Side-chain changes in an antibody Fv modelled against a bacterial DUF6916 protein

The starting design was an antibody Fv whose heavy chain (HC) lay over the strands of a bacterial DUF6916 domain-containing protein, with its light chain (LC) against an adjoining loop. Nothing was measured in the laboratory: every structure and effect was computed.

Target sequence: MTRLPDYKAFKNNLNSTFTVRPDDGKAIDLELIEVKDLRQDTGQEQQPFSLIFMQKNKDVLLPQQMHELKHEKLGAFQILMVPITPEKDSFIYEVIFN

Starting design: VH: QVQLQHSGGGLEQPGGSLRISCAASGFNVSNYSMSWVRQAPGKGLQWVSTISSIRGTIHYADSVRGRFTVSRDTSKNMVYLQMNSLRVEDTALYYCVKHNSLSDFWGQGTLVTVSS VL: DIQMTQSPATLSVSPGETVTLSCRASQSEIILIAWYRHKAGQAPMILVSGIYLQTSGAPARFSGSGYGTEFTLTITSLQSEDFAVYYCLQLYSHEGTFGQGTKVEVK

This is the structural model for those sequences.
Amino acid sequence: MTRLPDYKAFKNNLNSTFTVRPDDGKAIDLELIEVKDLRQDTGQEQQPFSLIFMQKNKDVLLPQQMHELKHEKLGAFQILMVPITPEKDSFIYEVIFN
Amino acid sequence: QVQLQHSGGGLEQPGGSLRISCAASGFNVSNYSMSWVRQAPGKGLQWVSTISSIRGTIHYADSVRGRFTVSRDTSKNMVYLQMNSLRVEDTALYYCVKHNSLSDFWGQGTLVTVSS
Amino acid sequence: DIQMTQSPATLSVSPGETVTLSCRASQSEIILIAWYRHKAGQAPMILVSGIYLQTSGAPARFSGSGYGTEFTLTITSLQSEDFAVYYCLQLYSHEGTFGQGTKVEVK
């Protein structure tokens, strides 16, 4: 069972490329453009954080669901990706770890 | 715990200016999208402006673009809406909203009345 | 801007009924839609985000669905707190648009 990367793992790989392969399609490149620490002042013991991924190729929108991401350093793992308001030339996805 | 405290509402004349504020506690305003949403008396909800969590980009509804300015002060954990060239149709209860793709939190709102 | 048209404008129903509220977009490329319940004197409450995803803290009786330009909110077994105004919100191209609302009232 592969563990999910933690906040520091993603932070150390900011601006790197991840890939997702839809069930019957070509691999889609996603750039990790933001990693945000969501811990605040309440003494939270969990490490809540969020990620923003950018997909420049707008041929295929990844639906809101669990997707398997692959990364040269972080390996393979599954996370829930939520498409959010797109940019003019890219799709944007948010991932939230509670 | 998450809280959004409104201030700065009140009565103003058409053509005037007013700044309303939203003080956040329990989270950093820079880590979430922060929006202003308003509701005029007897009307539905209307989105006004957003400071996006993504690179801090700022967006306005067409009806307020050029007249309203949204901003934030991360050192004070505040969000502001500067409203210039006020019109009667700007009369509304203004909500400050913290949000991301999975959840949101709304303040109690502050009333802005524009009348001569 | 994208327009969001909700139907019906008003729905008169009894507690315990199952209802479906509709929201139609003027354009077919809606990526994210959310549903809100707004009771008088309270802040709006988000019920569904991202078309299908039930939000944290939202009761299980609320579910969203959608395809193309047609989106729905289904409320199973209406409770007393569900008599309120419901709004759909679309988020596309950095601007939000609320529908005009559907009032759900007790028969």

Numbering is sequential along each chain, and residues without an HC or LC label belong to the target. In CDR-H1, HC N28 hydrogen-bonded to Q40 and HC N31 to the D37 backbone, while HC N31 and HC Y32 rested against L38. In CDR-H2, the HC S53 backbone bonded to K36, HC I54 met I52 and I84, and HC R55 formed a salt bridge with E87. CDR-H3 covered V82, E94 and I96, and LC I31, LC Y92 and LC H94 lined the stretch from P83 to P86. Each variant was compared with its parent, the best design up to that point.

1. HC I54V/LC I31T was predicted to improve binding and became the parent. In CDR-H2, the shorter HC V54 kept I52 and exchanged I84 for I92, remaining among hydrophobic side chains. In CDR-L1, the polar LC T31 gave up the isoleucine's contacts with P83 and P86, and LC H94 also lost its packing against T85. The contacts did not explain the gain, and neither change could be credited alone.

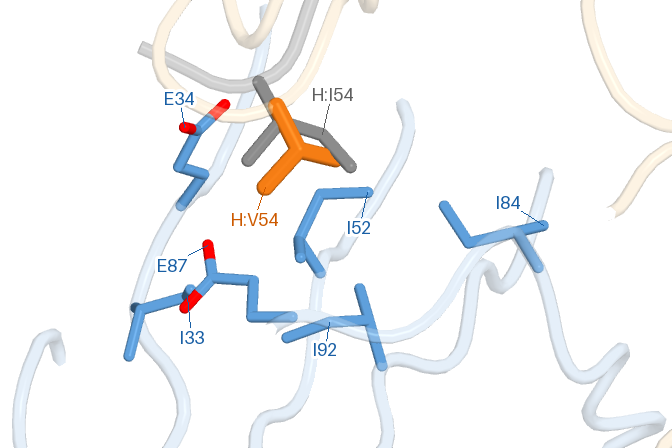
HC I54V near target I52, I84 and I92, with the old side chain gray, the new one orange and target residues blue. The close-ups each come from a single predicted structure, whose polar contacts are dashed; the discussion ignores those that don't recur across predictions.

2. HC S101T/LC Y92G came out far behind in the prediction. In CDR-H3, HC S101 had hydrogen-bonded to E94 through both backbone and side chain, whereas threonine only lay against V82 and I84. In CDR-L3, glycine removed the ring that had covered I84 and P86. LC H94 reached K88, but the E87 salt bridge and contacts with L38 and I96 disappeared. Either change could have been responsible.

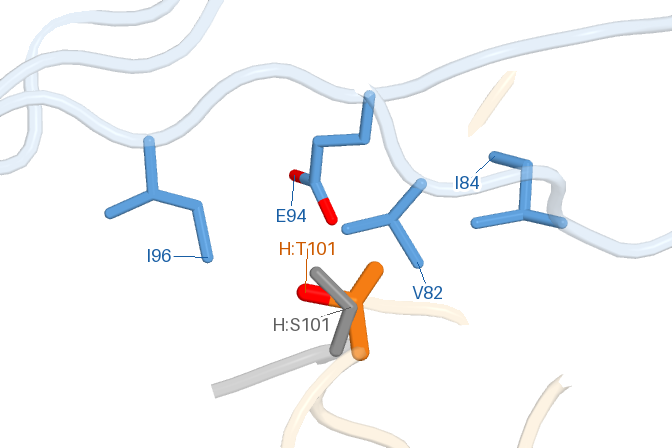
HC S101T with target V82, I84, E94 and I96.

3. On its own, HC S101P was predicted to impair binding. Proline touched V82, I84 and E94, but it has neither a hydroxyl nor a backbone NH, and the hydrogen bonds to E94 were lost. The E87 salt bridge and contacts with L38 and I92 also went, despite new ones with I33 and K36. Together with the threonine variant, this suggested that E94 needs a small, well-placed hydrogen-bond donor.

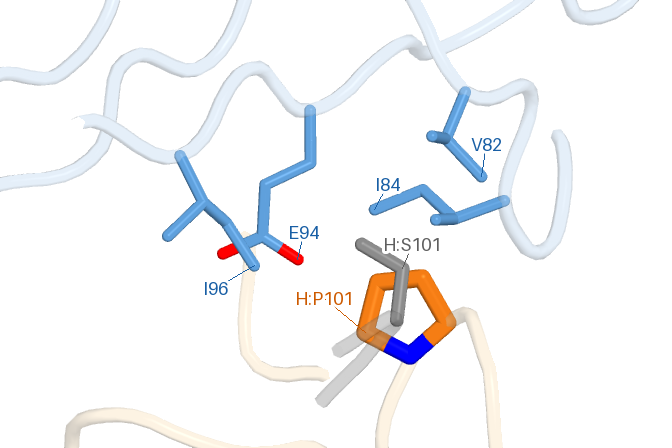
HC S101P beside target V82, I84 and E94.

4. HC F27N/HC N100K was predicted to impair binding severely, and the complex could not be modelled reliably. HC F27 had only grazed Q40, while HC N100 had rested against I96. Removing an aromatic residue that often supports CDR-H1, or placing a charge beside a hydrophobic one, might have been the cause, but the two were not separated.

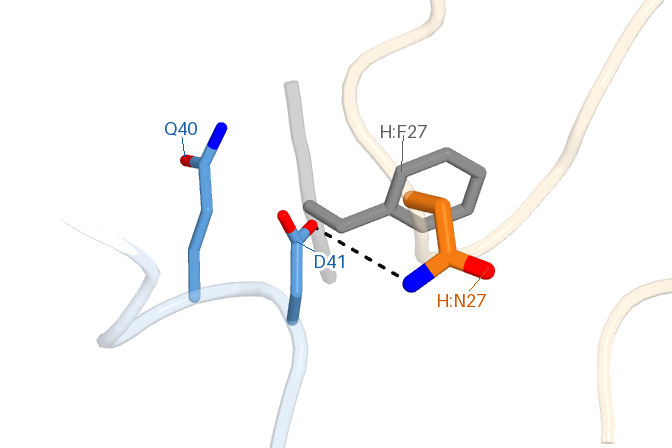
HC F27N with target Q40 and D41.

5. LC G50S/LC L91I came out level with the parent in the prediction and was not kept. In CDR-L2, serine added a hydrogen bond to the P83 backbone, where glycine had only brushed Q64. In CDR-L3, LC I91 leaned on T85 in place of the leucine's backbone hydrogen bond. LC L32 met P86 and the LC S93 backbone bonded to T85 and P86, but the I92 contact and E87 salt bridge were lost. Gains and losses may have cancelled.

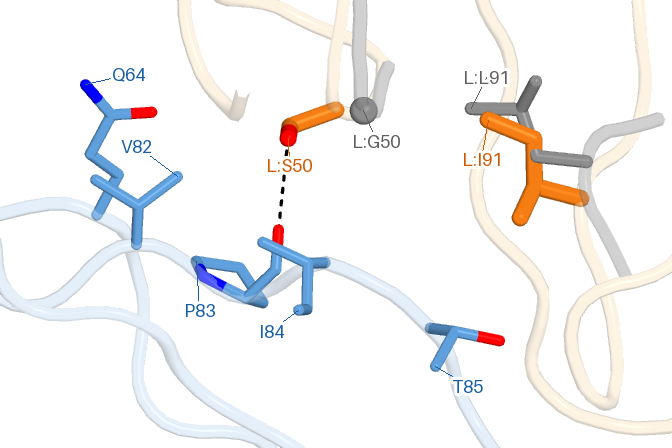
LC L91I and LC G50S near target Q64, P83 and T85, with the old binder laid onto the new pose.

6. With HC R55L, the design fell behind in the prediction. Leucine made a backbone hydrogen bond to E34 but could not replace the arginine's salt bridge with E87. A long, positive side chain probably suits this acidic part of the target.

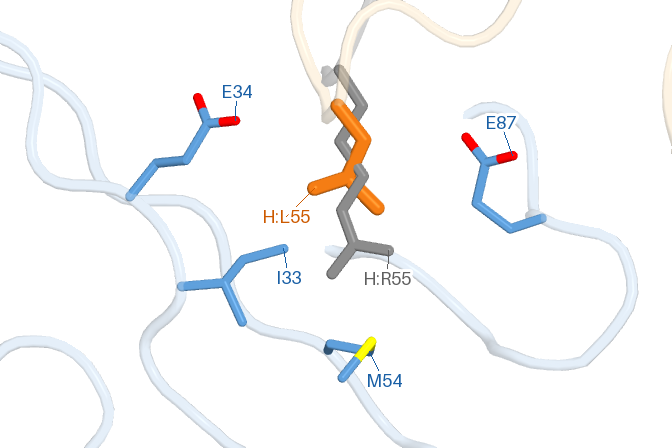
HC R55L with target I33, E34, M54 and E87.

7. HC G26S left predicted binding essentially unchanged and was set aside. The glycine backbone in CDR-H1 had hydrogen-bonded to Q40, which serine only skimmed. That peripheral bond apparently contributed little.

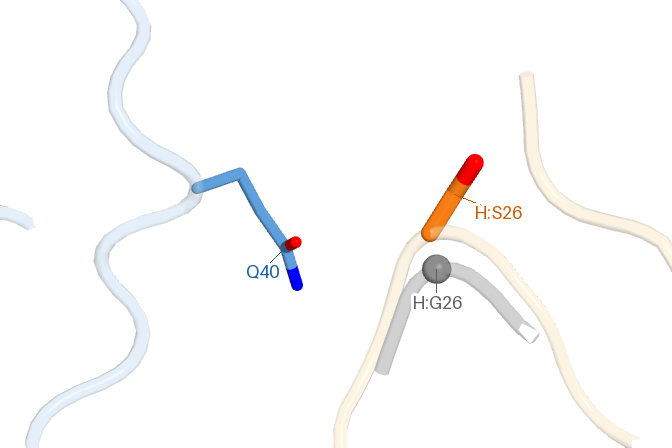
HC G26S next to target Q40.

8. LC I30P also made no clear difference to the prediction, and the parent stood. In CDR-L1, isoleucine had contacted L61 and F91, whereas proline retained only L61. A compact nonpolar residue seemed sufficient here.

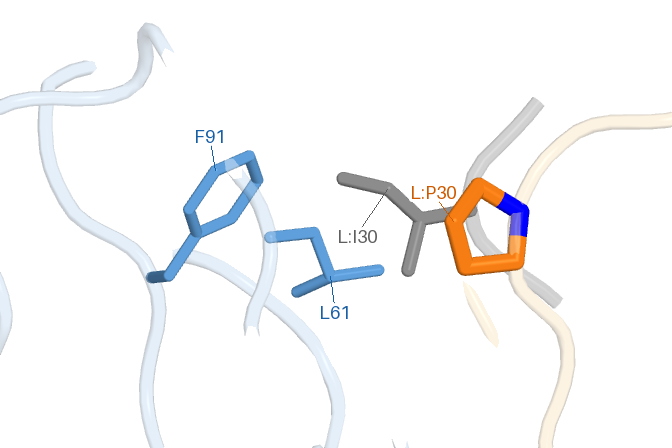
LC I30P with target L61 and F91.

9. HC F27L was predicted to be neutral and was not retained. Like phenylalanine, leucine stayed at the rim, just reaching Q40 and also D41. The aromatic ring thus appeared dispensable, at least when the replacement was hydrophobic.

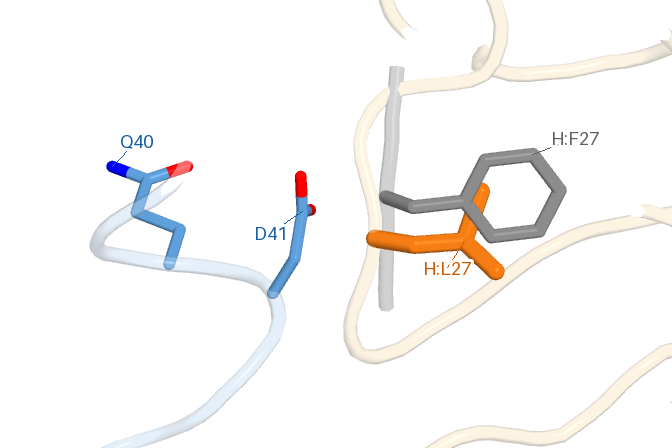
HC F27L near target Q40 and D41.

10. For LC Y52H, the prediction matched the parent, which was kept. Histidine in CDR-L2 settled against Q64, which tyrosine had scarcely reached, and the LC Y92 backbone gained a hydrogen bond to T85. These additions brought no evident benefit.

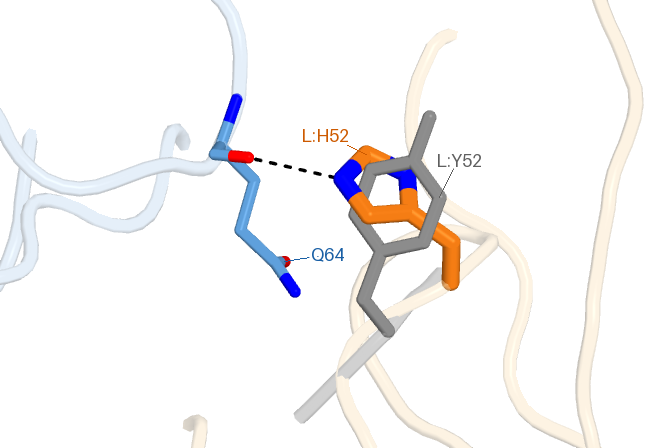
LC Y52H beside target Q64.

11. HC S53F was predicted to impair binding. The backbone hydrogen bond to K36 survived, and the ring added contacts with K36, I52, I84 and E94, so lost contacts did not account for the result. The bulky ring may have crowded the site or shielded the charges of K36 and E94 from water.

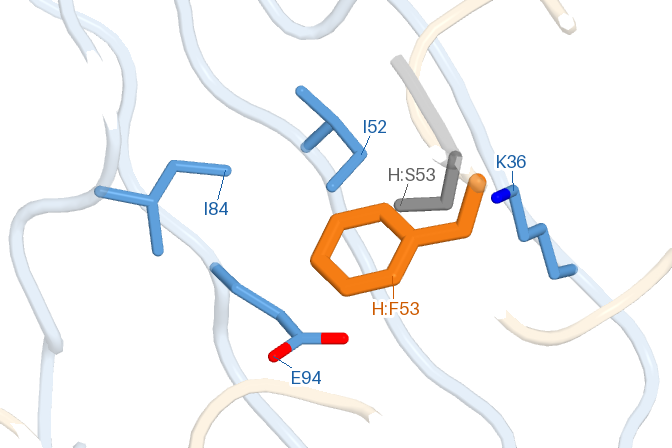
HC S53F among target K36, I52, I84 and E94.

12. LC S93D came out ahead in the prediction and was carried forward. Serine at this CDR-L3 position had made no lasting contact. Aspartate bonded through its backbone to T85 and P86, lay against E87 and hydrogen-bonded through its side chain to the K88 backbone. LC I51 also gained L61, P83 and P86, while HC N100 left I96 and LC L32 left P83. Similar backbone bonds had appeared in variant 5 without a net gain, so the benefit may have come from the carboxylate, a good acceptor for a loop's backbone NH, or from the wider repacking.

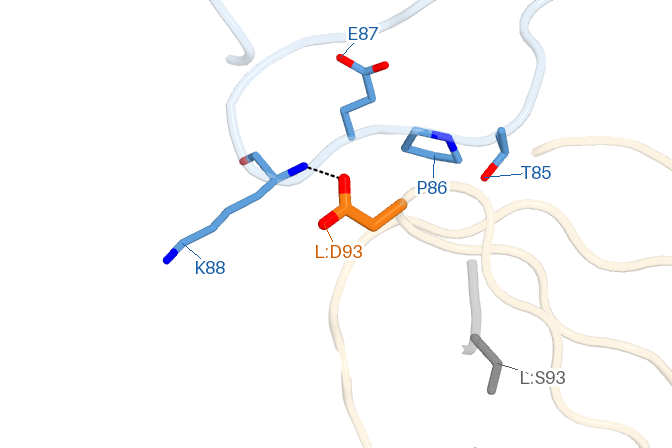
LC S93D along target T85, P86, E87 and K88, with the old binder laid onto the new pose.

13. HC G26Y had no appreciable effect on predicted binding and was not adopted. In the new parent, glycine only brushed Q40, and tyrosine restored a backbone hydrogen bond to it. As with serine, making or losing this bond seemed unimportant.

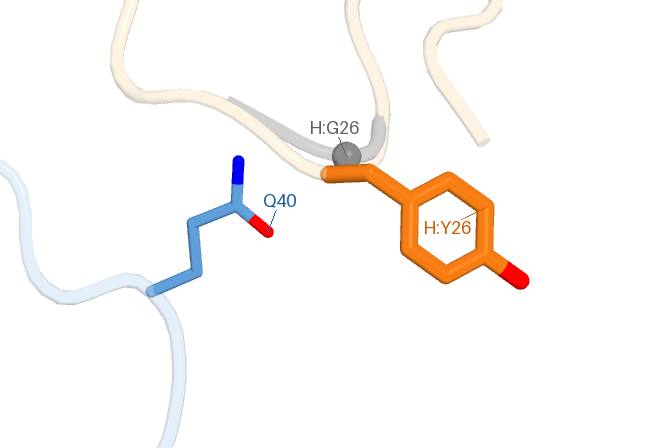
HC G26Y next to target Q40.

14. HC R55Y came out far behind in the prediction. Arginine had supplied a backbone hydrogen bond to E34 and the salt bridge to E87, whereas tyrosine yielded no dependable model of the complex. Both uncharged replacements had therefore fared worse than arginine, and the rigid ring may have been harder to accommodate than leucine.

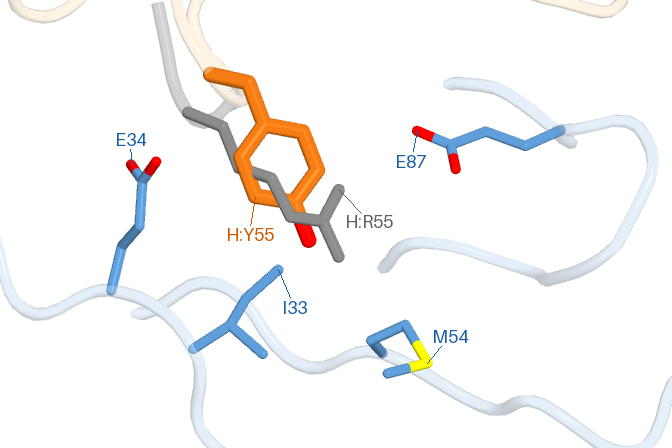
HC R55Y with target I33, E34, M54 and E87.

15. HC D104E was predicted to improve binding and was kept. Neither aspartate nor glutamate at this CDR-H3 position made a stable contact with the target, so the contacts offered no explanation. An indirect effect on the loop's shape was possible.

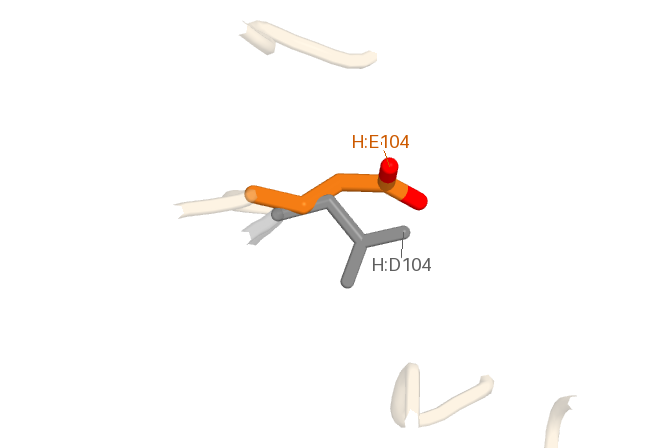
HC D104E, with no target residue close enough to be drawn.

The best design carried HC I54V/HC D104E/LC I31T/LC S93D. It came out far ahead of the starting design in the prediction, and its interface was modelled with confidence.

Final design: VH: QVQLQHSGGGLEQPGGSLRISCAASGFNVSNYSMSWVRQAPGKGLQWVSTISSVRGTIHYADSVRGRFTVSRDTSKNMVYLQMNSLRVEDTALYYCVKHNSLSEFWGQGTLVTVSS VL: DIQMTQSPATLSVSPGETVTLSCRASQSEITLIAWYRHKAGQAPMILVSGIYLQTSGAPARFSGSGYGTEFTLTITSLQSEDFAVYYCLQLYDHEGTFGQGTKVEVK

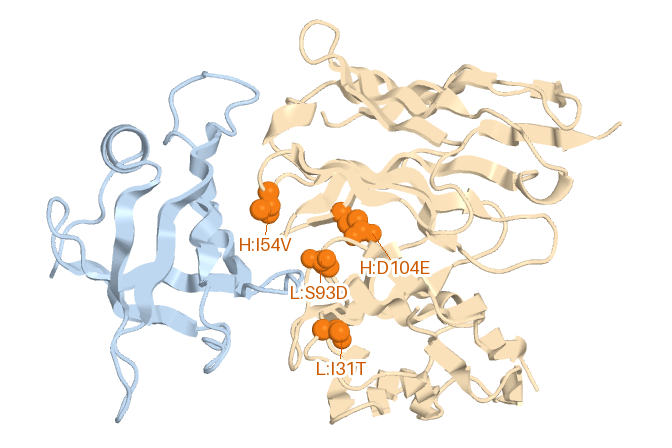
The whole final complex, with the target pale blue, the binder pale orange and side chains that differ from the start as orange spheres.

Against this target, the predictions favored a few well-placed polar residues among hydrophobic contacts. These were a long, positive side chain at HC 55 for E87, a small hydrogen-bond donor at HC 101 for E94, and an aspartate at LC 93 for the loop backbone from T85 to K88, flanked by LC Y92 and LC H94. Around them, HC Y32 covered L38, HC V54 met I52, HC L102 met I96, and LC I51 lay against L61, P83 and P86. Glutamate was preferred at HC 104, for reasons that remained unclear.

The predictions disfavored uncharged replacements for HC R55, proline at HC 101 and a bulky ring in place of HC S53, as well as the pairs HC S101T/LC Y92G and HC F27N/HC N100K. Adding or removing contacts at Q40, Q64 and F91 made little difference, and extra contact alone did not reliably improve predicted binding.